Engineer: What is the target?

Analyst: A thioredoxin from Pseudonocardiaceae, possibly one domain of the full protein. The site spans the loop bearing its tryptophan-cysteine motif, neighbouring loops and short helical stretches.

Engineer: Here is the target sequence: MLATLAPAGAAPATGEENIVEVTADNYDSVINSSADKLVIFDFNATWCGPCQQMKPVIEKLAKEGADAGKWTLASVDVDKNGPIADKYGIQYIPTLIPVRNKAELADSRQIGFDTDGGEATLTKYIEDQLAKG

The starting binder is this nanobody: QVQLQESGGGLVQAGDSLRLSCTTSGSTFSENISGWFRQAPGEEREFGASIDSGGSTKYADSVKGRFTISRDNAKNTVYLQMNSLKAEDTAVYYCAALVYDPGSSYGYRTYWGQGTQVTVSS

Folding the sequences together gives this model.
């Protein structure tokens, strides 16, 4: 029997599927998925304090925020992914870049992270990018 | 404009100590996040240690307890004290800085030094 017993109402989603760590091996798959739903790249580094302060906040929004499931958080460590960072011309971190249909949305980069009200700012940012249909 | 200059690399024997220095010009050093990375031949560049403007440090597990990062704001210099060196510590060591740009709303720009070779013979 190939059919697994699916529970009525489906298993609760954890939101982990909304987040991907980008590598050279999966970059094409991640960019191709932007044809189906918004991908927001998060260019960051482990030693960047503001990046690490932003990470739990934006991950929470991807997993359980009001718009969870409508977009993918694609984390890019710039120290491990130089060619990808170069492709996007990354000069500052953290930098968020929204992509649809394999194309970066015009004038939509978010640079930096202000811990004062940062979750509200990121929530609004995500909603703004989702509205750009 | 921002320039990082490493010094102190060389050839040492396993068990020896070595101190690397990295001097920064062209920025407000006291506000930078400074770090040391290393790259062995054929491998990815890997994080070693970092120190932020407040003096808080972070270390990779492979060097924790053996390496100490410190900074001297008066000399615009960050140091990496490397103790109990092992052959596997052989690499080019790169100084790096995340330089705060007030016009970018808490964005940091990354600068790299040219690297200094550390070779540990067994």
């Amino acid at each position: 029997m190939l059919a697994t017993l699916a529970p009525a109402g489906a298993a609760p989603a954890t939101g982990e599927e909304n987040i991907v760590e980008v590598t050279a091996d999966n970059y094409d798959s991640v960019i191709n998925s932007s044809a189906d739903k918004l991908v927001i790249f998060d260019f960051n580094a482990t030693w960047c304090g503001p990046c690490q302060q932003m990470k739990p906040v934006i991950e929470k929004l991807a997993k359980e925020g009001a718009d969870a499931g409508k977009w993918t958080l694609a984390s890019v460590d710039v120290d491990k992914n130089g060619p990808i960072a170069d492709k996007y011309g990354i000069q500052y971190i953290p930098t968020l870049i929204p992509v649809r249909n394999k194309a970066e949305l015009a004038d939509s980069r978010q640079i930096g992270f202000d811990t004062d009200g940062g979750e509200a700012t990121l929530t609004k940012y995500i909603e703004d990018q989702l509205a750009k249909g | 404009q921002v320039q990082l200059q490493e010094s102190g690399g060389g050839l040492v024997q396993a068990g020896d100590s070595l101190r690397l220095s990295c001097t920064t010009s062209g920025s407000t050093f006291s506000e930078n996040i400074s770090g040391w990375f290393r790259q062995a031949p054929g491998e990815e560049r890997e994080f070693g240690a970092s120190i932020d403007s407040g003096g808080s440090t972070k270390y990779a597990d492979s060097v924790k307890g053996r390496f100490t990062i410190s900074r001297d704001n008066a000399k615009n210099t960050v140091y990496l004290q490397m103790n109990s060196l092992k052959a596997e510590d052989t690499a080019v060591y790169y100084c790096a800085a995340l330089v705060y740009d007030p016009g970018s709303s808490y964005g940091y720009r990354t600068y790299w030094g040219q690297g200094t070779q550390v070779t540990v013979s067994s």

Analyst: Numbering runs sequentially along each chain, without an antibody scheme. Every structure and every gain or loss in binding here is computed, with no measurement to confirm it.

Engineer: The first step pairs Ala97Gly with Leu98Ser in the binder's CDR3. Ala97 grazes target Trp47, while Leu98 packs against Trp47, Cys48 and Ile93. What happens?

Analyst: The modelled interface deteriorates sharply, and no reliable pose emerges. Losing leucine's hydrophobic bulk could be responsible, as could glycine's flexibility; the pair cannot separate them.

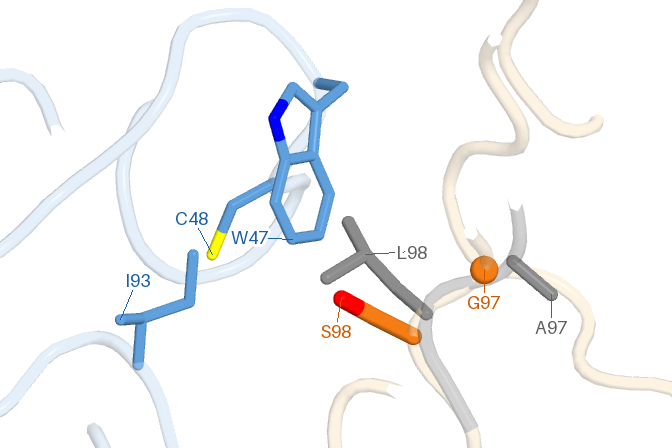
Ala97Gly and Leu98Ser near target Trp47, Cys48 and Ile93, with old side chains gray, new ones orange and target residues blue. In every panel, a dashed line is a polar contact in that particular model; the text goes by what most predictions agree on, which may be fewer bonds.

Engineer: Back on the starting design, what about Tyr106Ile? This CDR3 tyrosine rests against target Asp114.

Analyst: It underperforms in silico. The binder's placement becomes uncertain, so I can only suggest that branched isoleucine is a poor substitute for the flat ring.

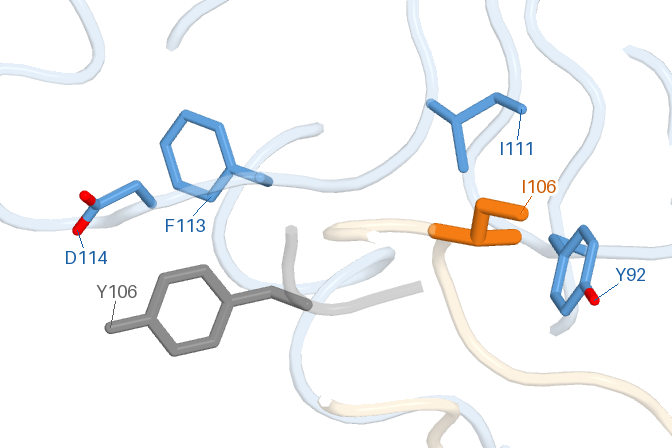
Tyr106Ile laid onto the earlier design's pose, with target Tyr92, Ile111, Phe113 and Asp114.

Engineer: And Ser50Tyr in CDR2, where the serine touches target Trp47?

Analyst: That swap is predicted to impair binding. No trustworthy pose results; a large ring may crowd the space the tryptophan occupies.

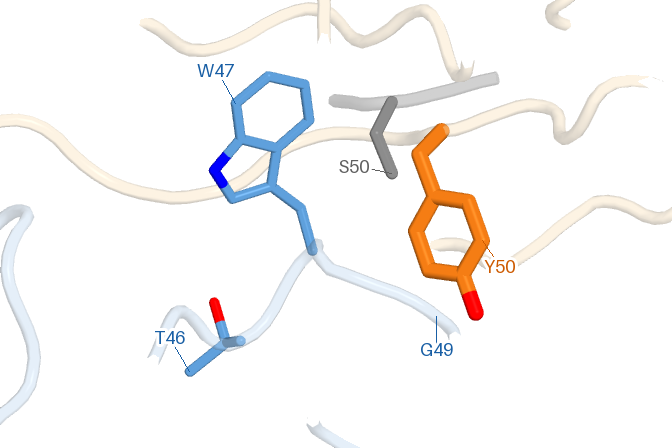
Ser50Tyr beside target Thr46, Trp47 and Gly49.

Engineer: Next come Ile33Thr in CDR1 and Tyr108Glu in CDR3. Ile33 contacts target Trp47; Tyr108 contacts target Pro50 and forms a backbone hydrogen bond with Ile93.

Analyst: The modelled interface improves greatly, making this the current lead. Both new residues keep their predecessors' contacts, which leaves the gain unexplained. Both are smaller and more polar, but neither can be credited alone.

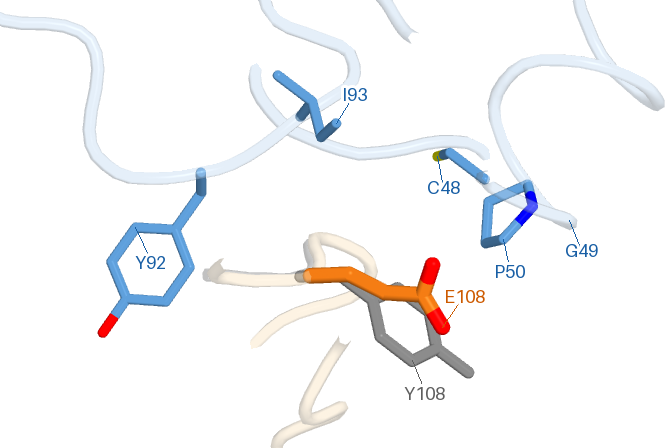
Tyr108Glu with target Gly49, Pro50, Tyr92 and Ile93.

Engineer: On that lead, how do Gly35Tyr and Ala96Ile fare? Gly35 in CDR1 brushes target Trp47, and Ala96 in CDR3 lies against it.

Analyst: They underperform badly in silico and are dropped. There is no dependable pose. Both add bulk beside the tryptophan, so crowding by either or both is plausible.

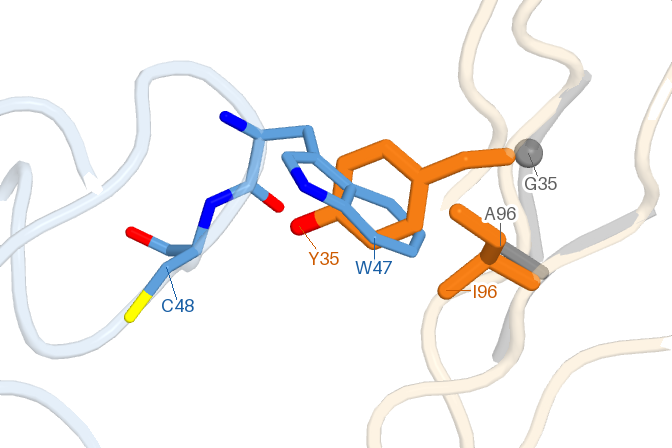
Gly35Tyr and Ala96Ile laid onto the earlier design's pose, near target Trp47 and Cys48.

Engineer: What of Gly107Leu? This CDR3 glycine only skims target Tyr92, Ile93, Ile111 and Gly112.

Analyst: It is predicted to impair binding severely, leaving no credible pose. The loop probably runs too close to the target here to fit a leucine.

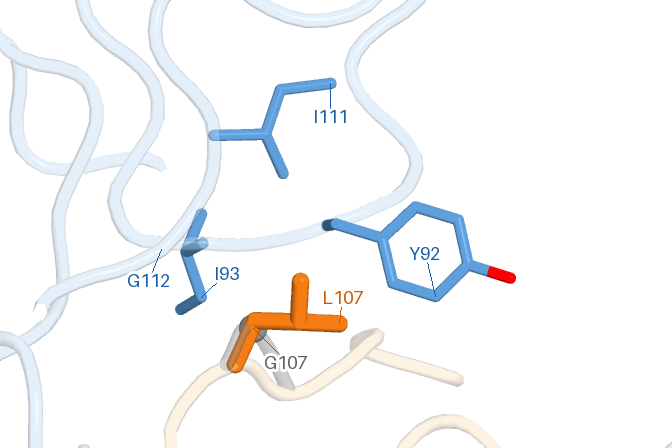
Gly107Leu among target Tyr92, Ile93, Ile111 and Gly112.

Engineer: Then Leu98Tyr, replacing the leucine that meets target Trp47, Cys48 and Ile93?

Analyst: The modelled interface deteriorates heavily, and the pose is again uncertain. With the earlier serine pair, this hints that a medium-sized, nonpolar side chain fits best.

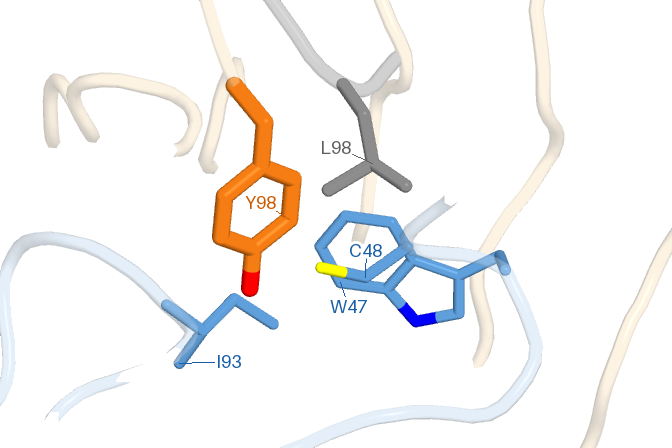
Leu98Tyr next to target Trp47, Cys48 and Ile93.

Engineer: Asp101Arg reverses a charge in CDR3. The aspartate initially hydrogen-bonds to target Tyr92, but has no lasting contact in the current lead.

Analyst: This outperforms in silico and becomes the current lead. Arg101 itself merely grazes Tyr92. However, binder Tyr100 now packs against target Pro50 and hydrogen-bonds to the Gly49 backbone, while binder Ser105 pairs backbones with Phe113. Binder Phe37, Tyr106 and Glu108 lose their respective contacts with Asp79, Asp114 and Pro50. The benefit seems indirect, through a resettled loop.

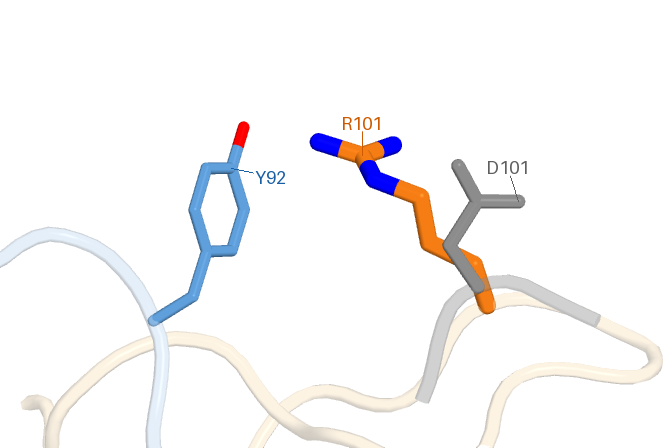
Asp101Arg near target Tyr92.

Engineer: Binder Tyr106 now lies against target Tyr92, Ile111 and Gly112. What does Tyr106Pro do?

Analyst: The modelled interface deteriorates markedly. Proline contacts target Phe113 and Asp114 instead, taking over Ser105's backbone bond to Phe113, and Tyr100 loses its hold on Gly49 and Pro50. Some contacts return elsewhere, but the loop apparently shifts unfavorably without the tyrosine.

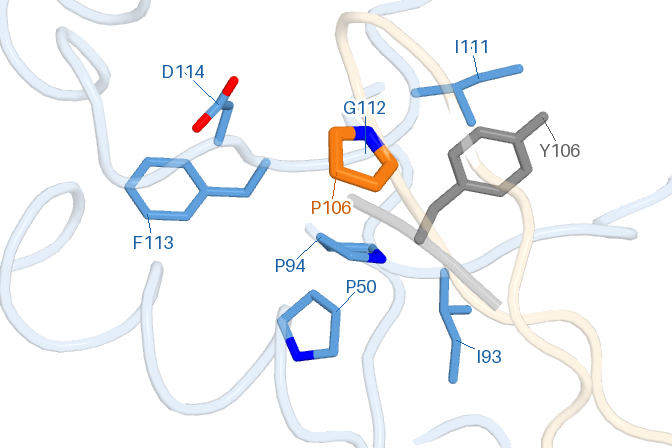
Tyr106Pro with target Ile111, Gly112, Phe113 and Asp114.

Engineer: And Tyr106Met, replacing the same ring on those three target residues?

Analyst: It too underperforms in silico by a wide margin. Methionine still reaches Tyr92 and Ile111, but binder Tyr100 and Ser105 each lose a hydrogen bond to the target backbone. Hydrophobicity alone seems insufficient; the ring may brace the loop.

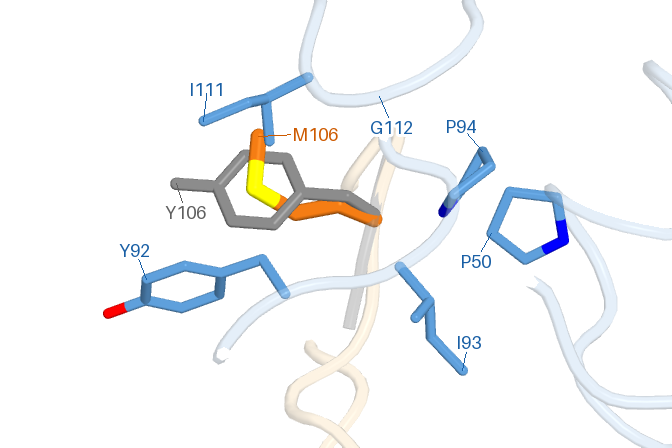
Tyr106Met with target Tyr92, Ile111 and Gly112.

Engineer: How about Ser34Asn, at a CDR1 position in faint contact with target Trp47?

Analyst: Predicted binding is essentially unchanged, so the current lead stays. Asparagine is equally peripheral, and a new contact between binder Thr110 and target Asp79 brings no evident advantage.

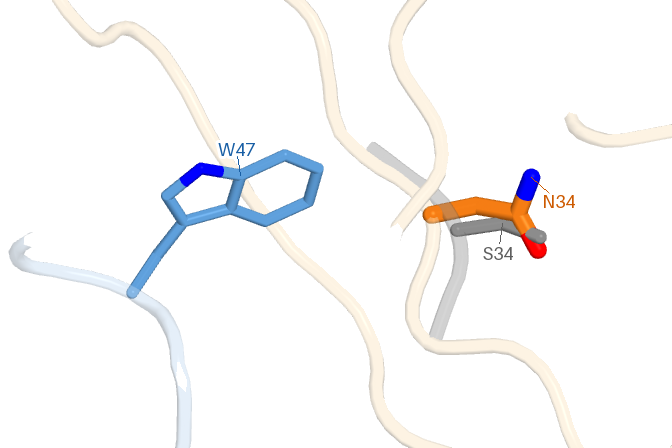
Ser34Asn beside target Trp47.

Engineer: Leu98Tyr comes up again, now with Arg101 present and the leucine touching target Trp47 and Cys48.

Analyst: The swap is predicted to impair binding here too. Tyrosine keeps Trp47 but loses Cys48; binder Ser50 and Ala96 lose Trp47, and Ser105 loses a hydrogen bond to Phe113. The larger ring may push the tryptophan away from its other partners.

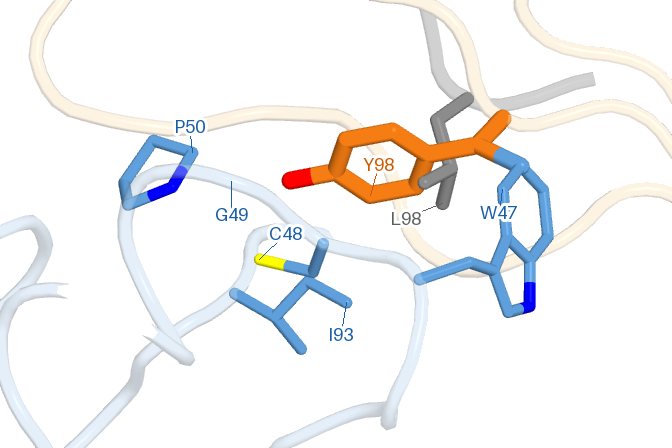
Leu98Tyr with target Trp47, Cys48 and Ile93.

Engineer: And Gly107Ala? In the current lead, this glycine makes a backbone hydrogen bond with target Ile93.

Analyst: The modelled interface improves, and this becomes the current lead. Alanine retains the bond, and binder Thr110 gains contact with target Asp79. A methyl group may steady the backbone while fitting where leucine apparently cannot.

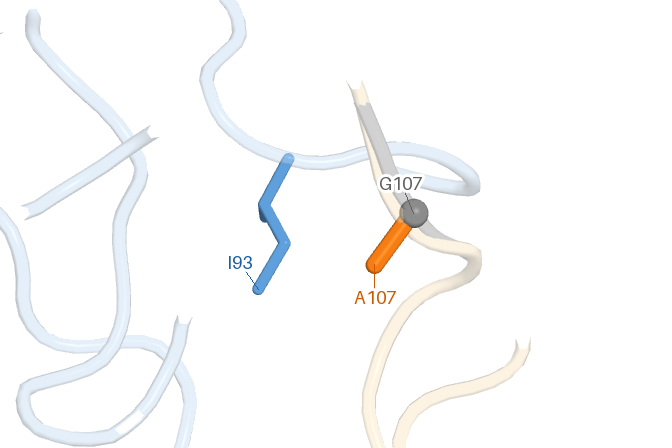
Gly107Ala beside target Ile93.

Engineer: Now Tyr100Leu with Ala107Ser. Tyr100 holds target Gly49 and Pro50, and Ala107 bonds to the Ile93 backbone.

Analyst: Together they are predicted to impair binding strongly. Leu100 has no stable contact, Ser107 only brushes its surroundings without the Ile93 bond, and binder Tyr106 replaces Ser105 at target Phe113. Two anchors appear lost, though the blame cannot be divided.

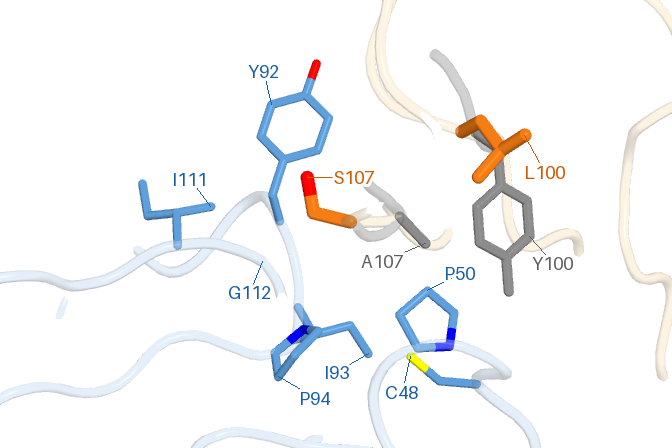
Tyr100Leu and Ala107Ser with target Pro50, Tyr92, Ile93 and Gly112.

Engineer: What about Tyr106Arg, with the tyrosine still against target Tyr92, Ile111 and Gly112?

Analyst: It underperforms in silico. Arginine forms a salt bridge with target Asp114 and a backbone bond with Phe113. Binder Glu108 takes over Gly49 and Pro50 from Tyr100. The new charge pair apparently cannot repay the loss of tyrosine's packing.

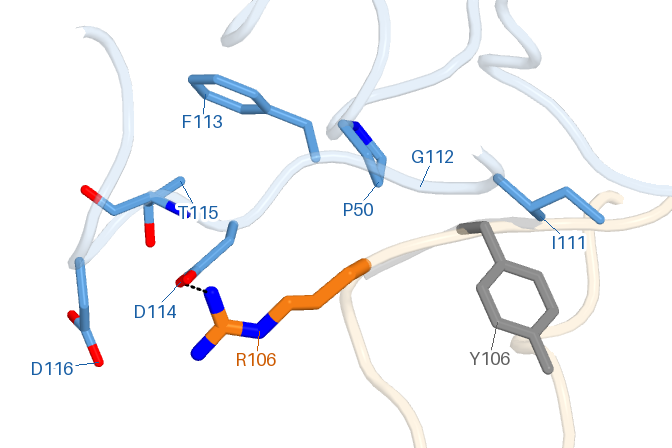
Tyr106Arg with target Ile111, Gly112, Phe113 and Asp114.

Engineer: Which design is best overall?

Analyst: The one carrying Ile33Thr, Asp101Arg, Gly107Ala and Tyr108Glu. It far outperforms the start in silico, with a confidently predicted interface.

Its sequence is: QVQLQESGGGLVQAGDSLRLSCTTSGSTFSENTSGWFRQAPGEEREFGASIDSGGSTKYADSVKGRFTISRDNAKNTVYLQMNSLKAEDTAVYYCAALVYRPGSSYAERTYWGQGTQVTVSS

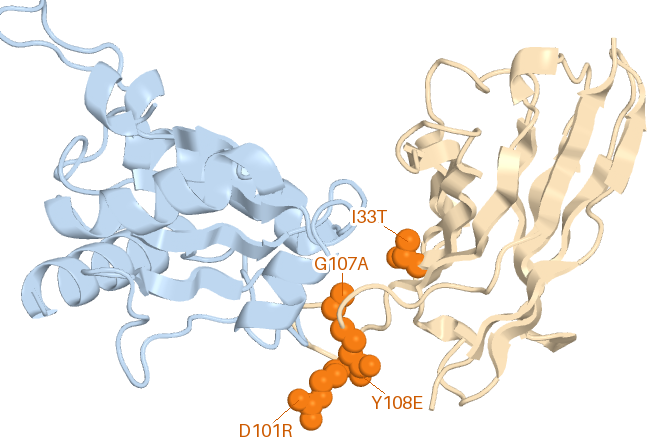
The final complex, with the target pale blue, the binder pale orange and side chains that differ from the start as orange spheres.

Engineer: So what does this target want from a binder?

Analyst: The predictions favor a snug cradle for target Trp47, formed by binder Thr33, Phe37, Phe47, Ser50, Ala96, Leu98 and Thr110. They favor small side chains at 35, 50 and 96, and leucine at 98.

Along CDR3, they favor tyrosine at 100 against target Gly49 and Pro50, and at 106 against Tyr92, Ile111 and Gly112. Binder Ser105 and Ala107 supply backbone bonds to Phe113 and Ile93. Arginine is preferred to aspartate at 101, and Glu108 is supported only together with Thr33.

Binder Arg109 forms a salt bridge with target Asp86 and hydrogen bonds to the Gly82, Ile90 and Gln91 backbones, while binder Thr110 and Trp112 meet Asp79, though no swap tests these three positions. The models argue against extra bulk around Trp47, a large side chain at 107, and giving up Tyr106, even for a salt bridge.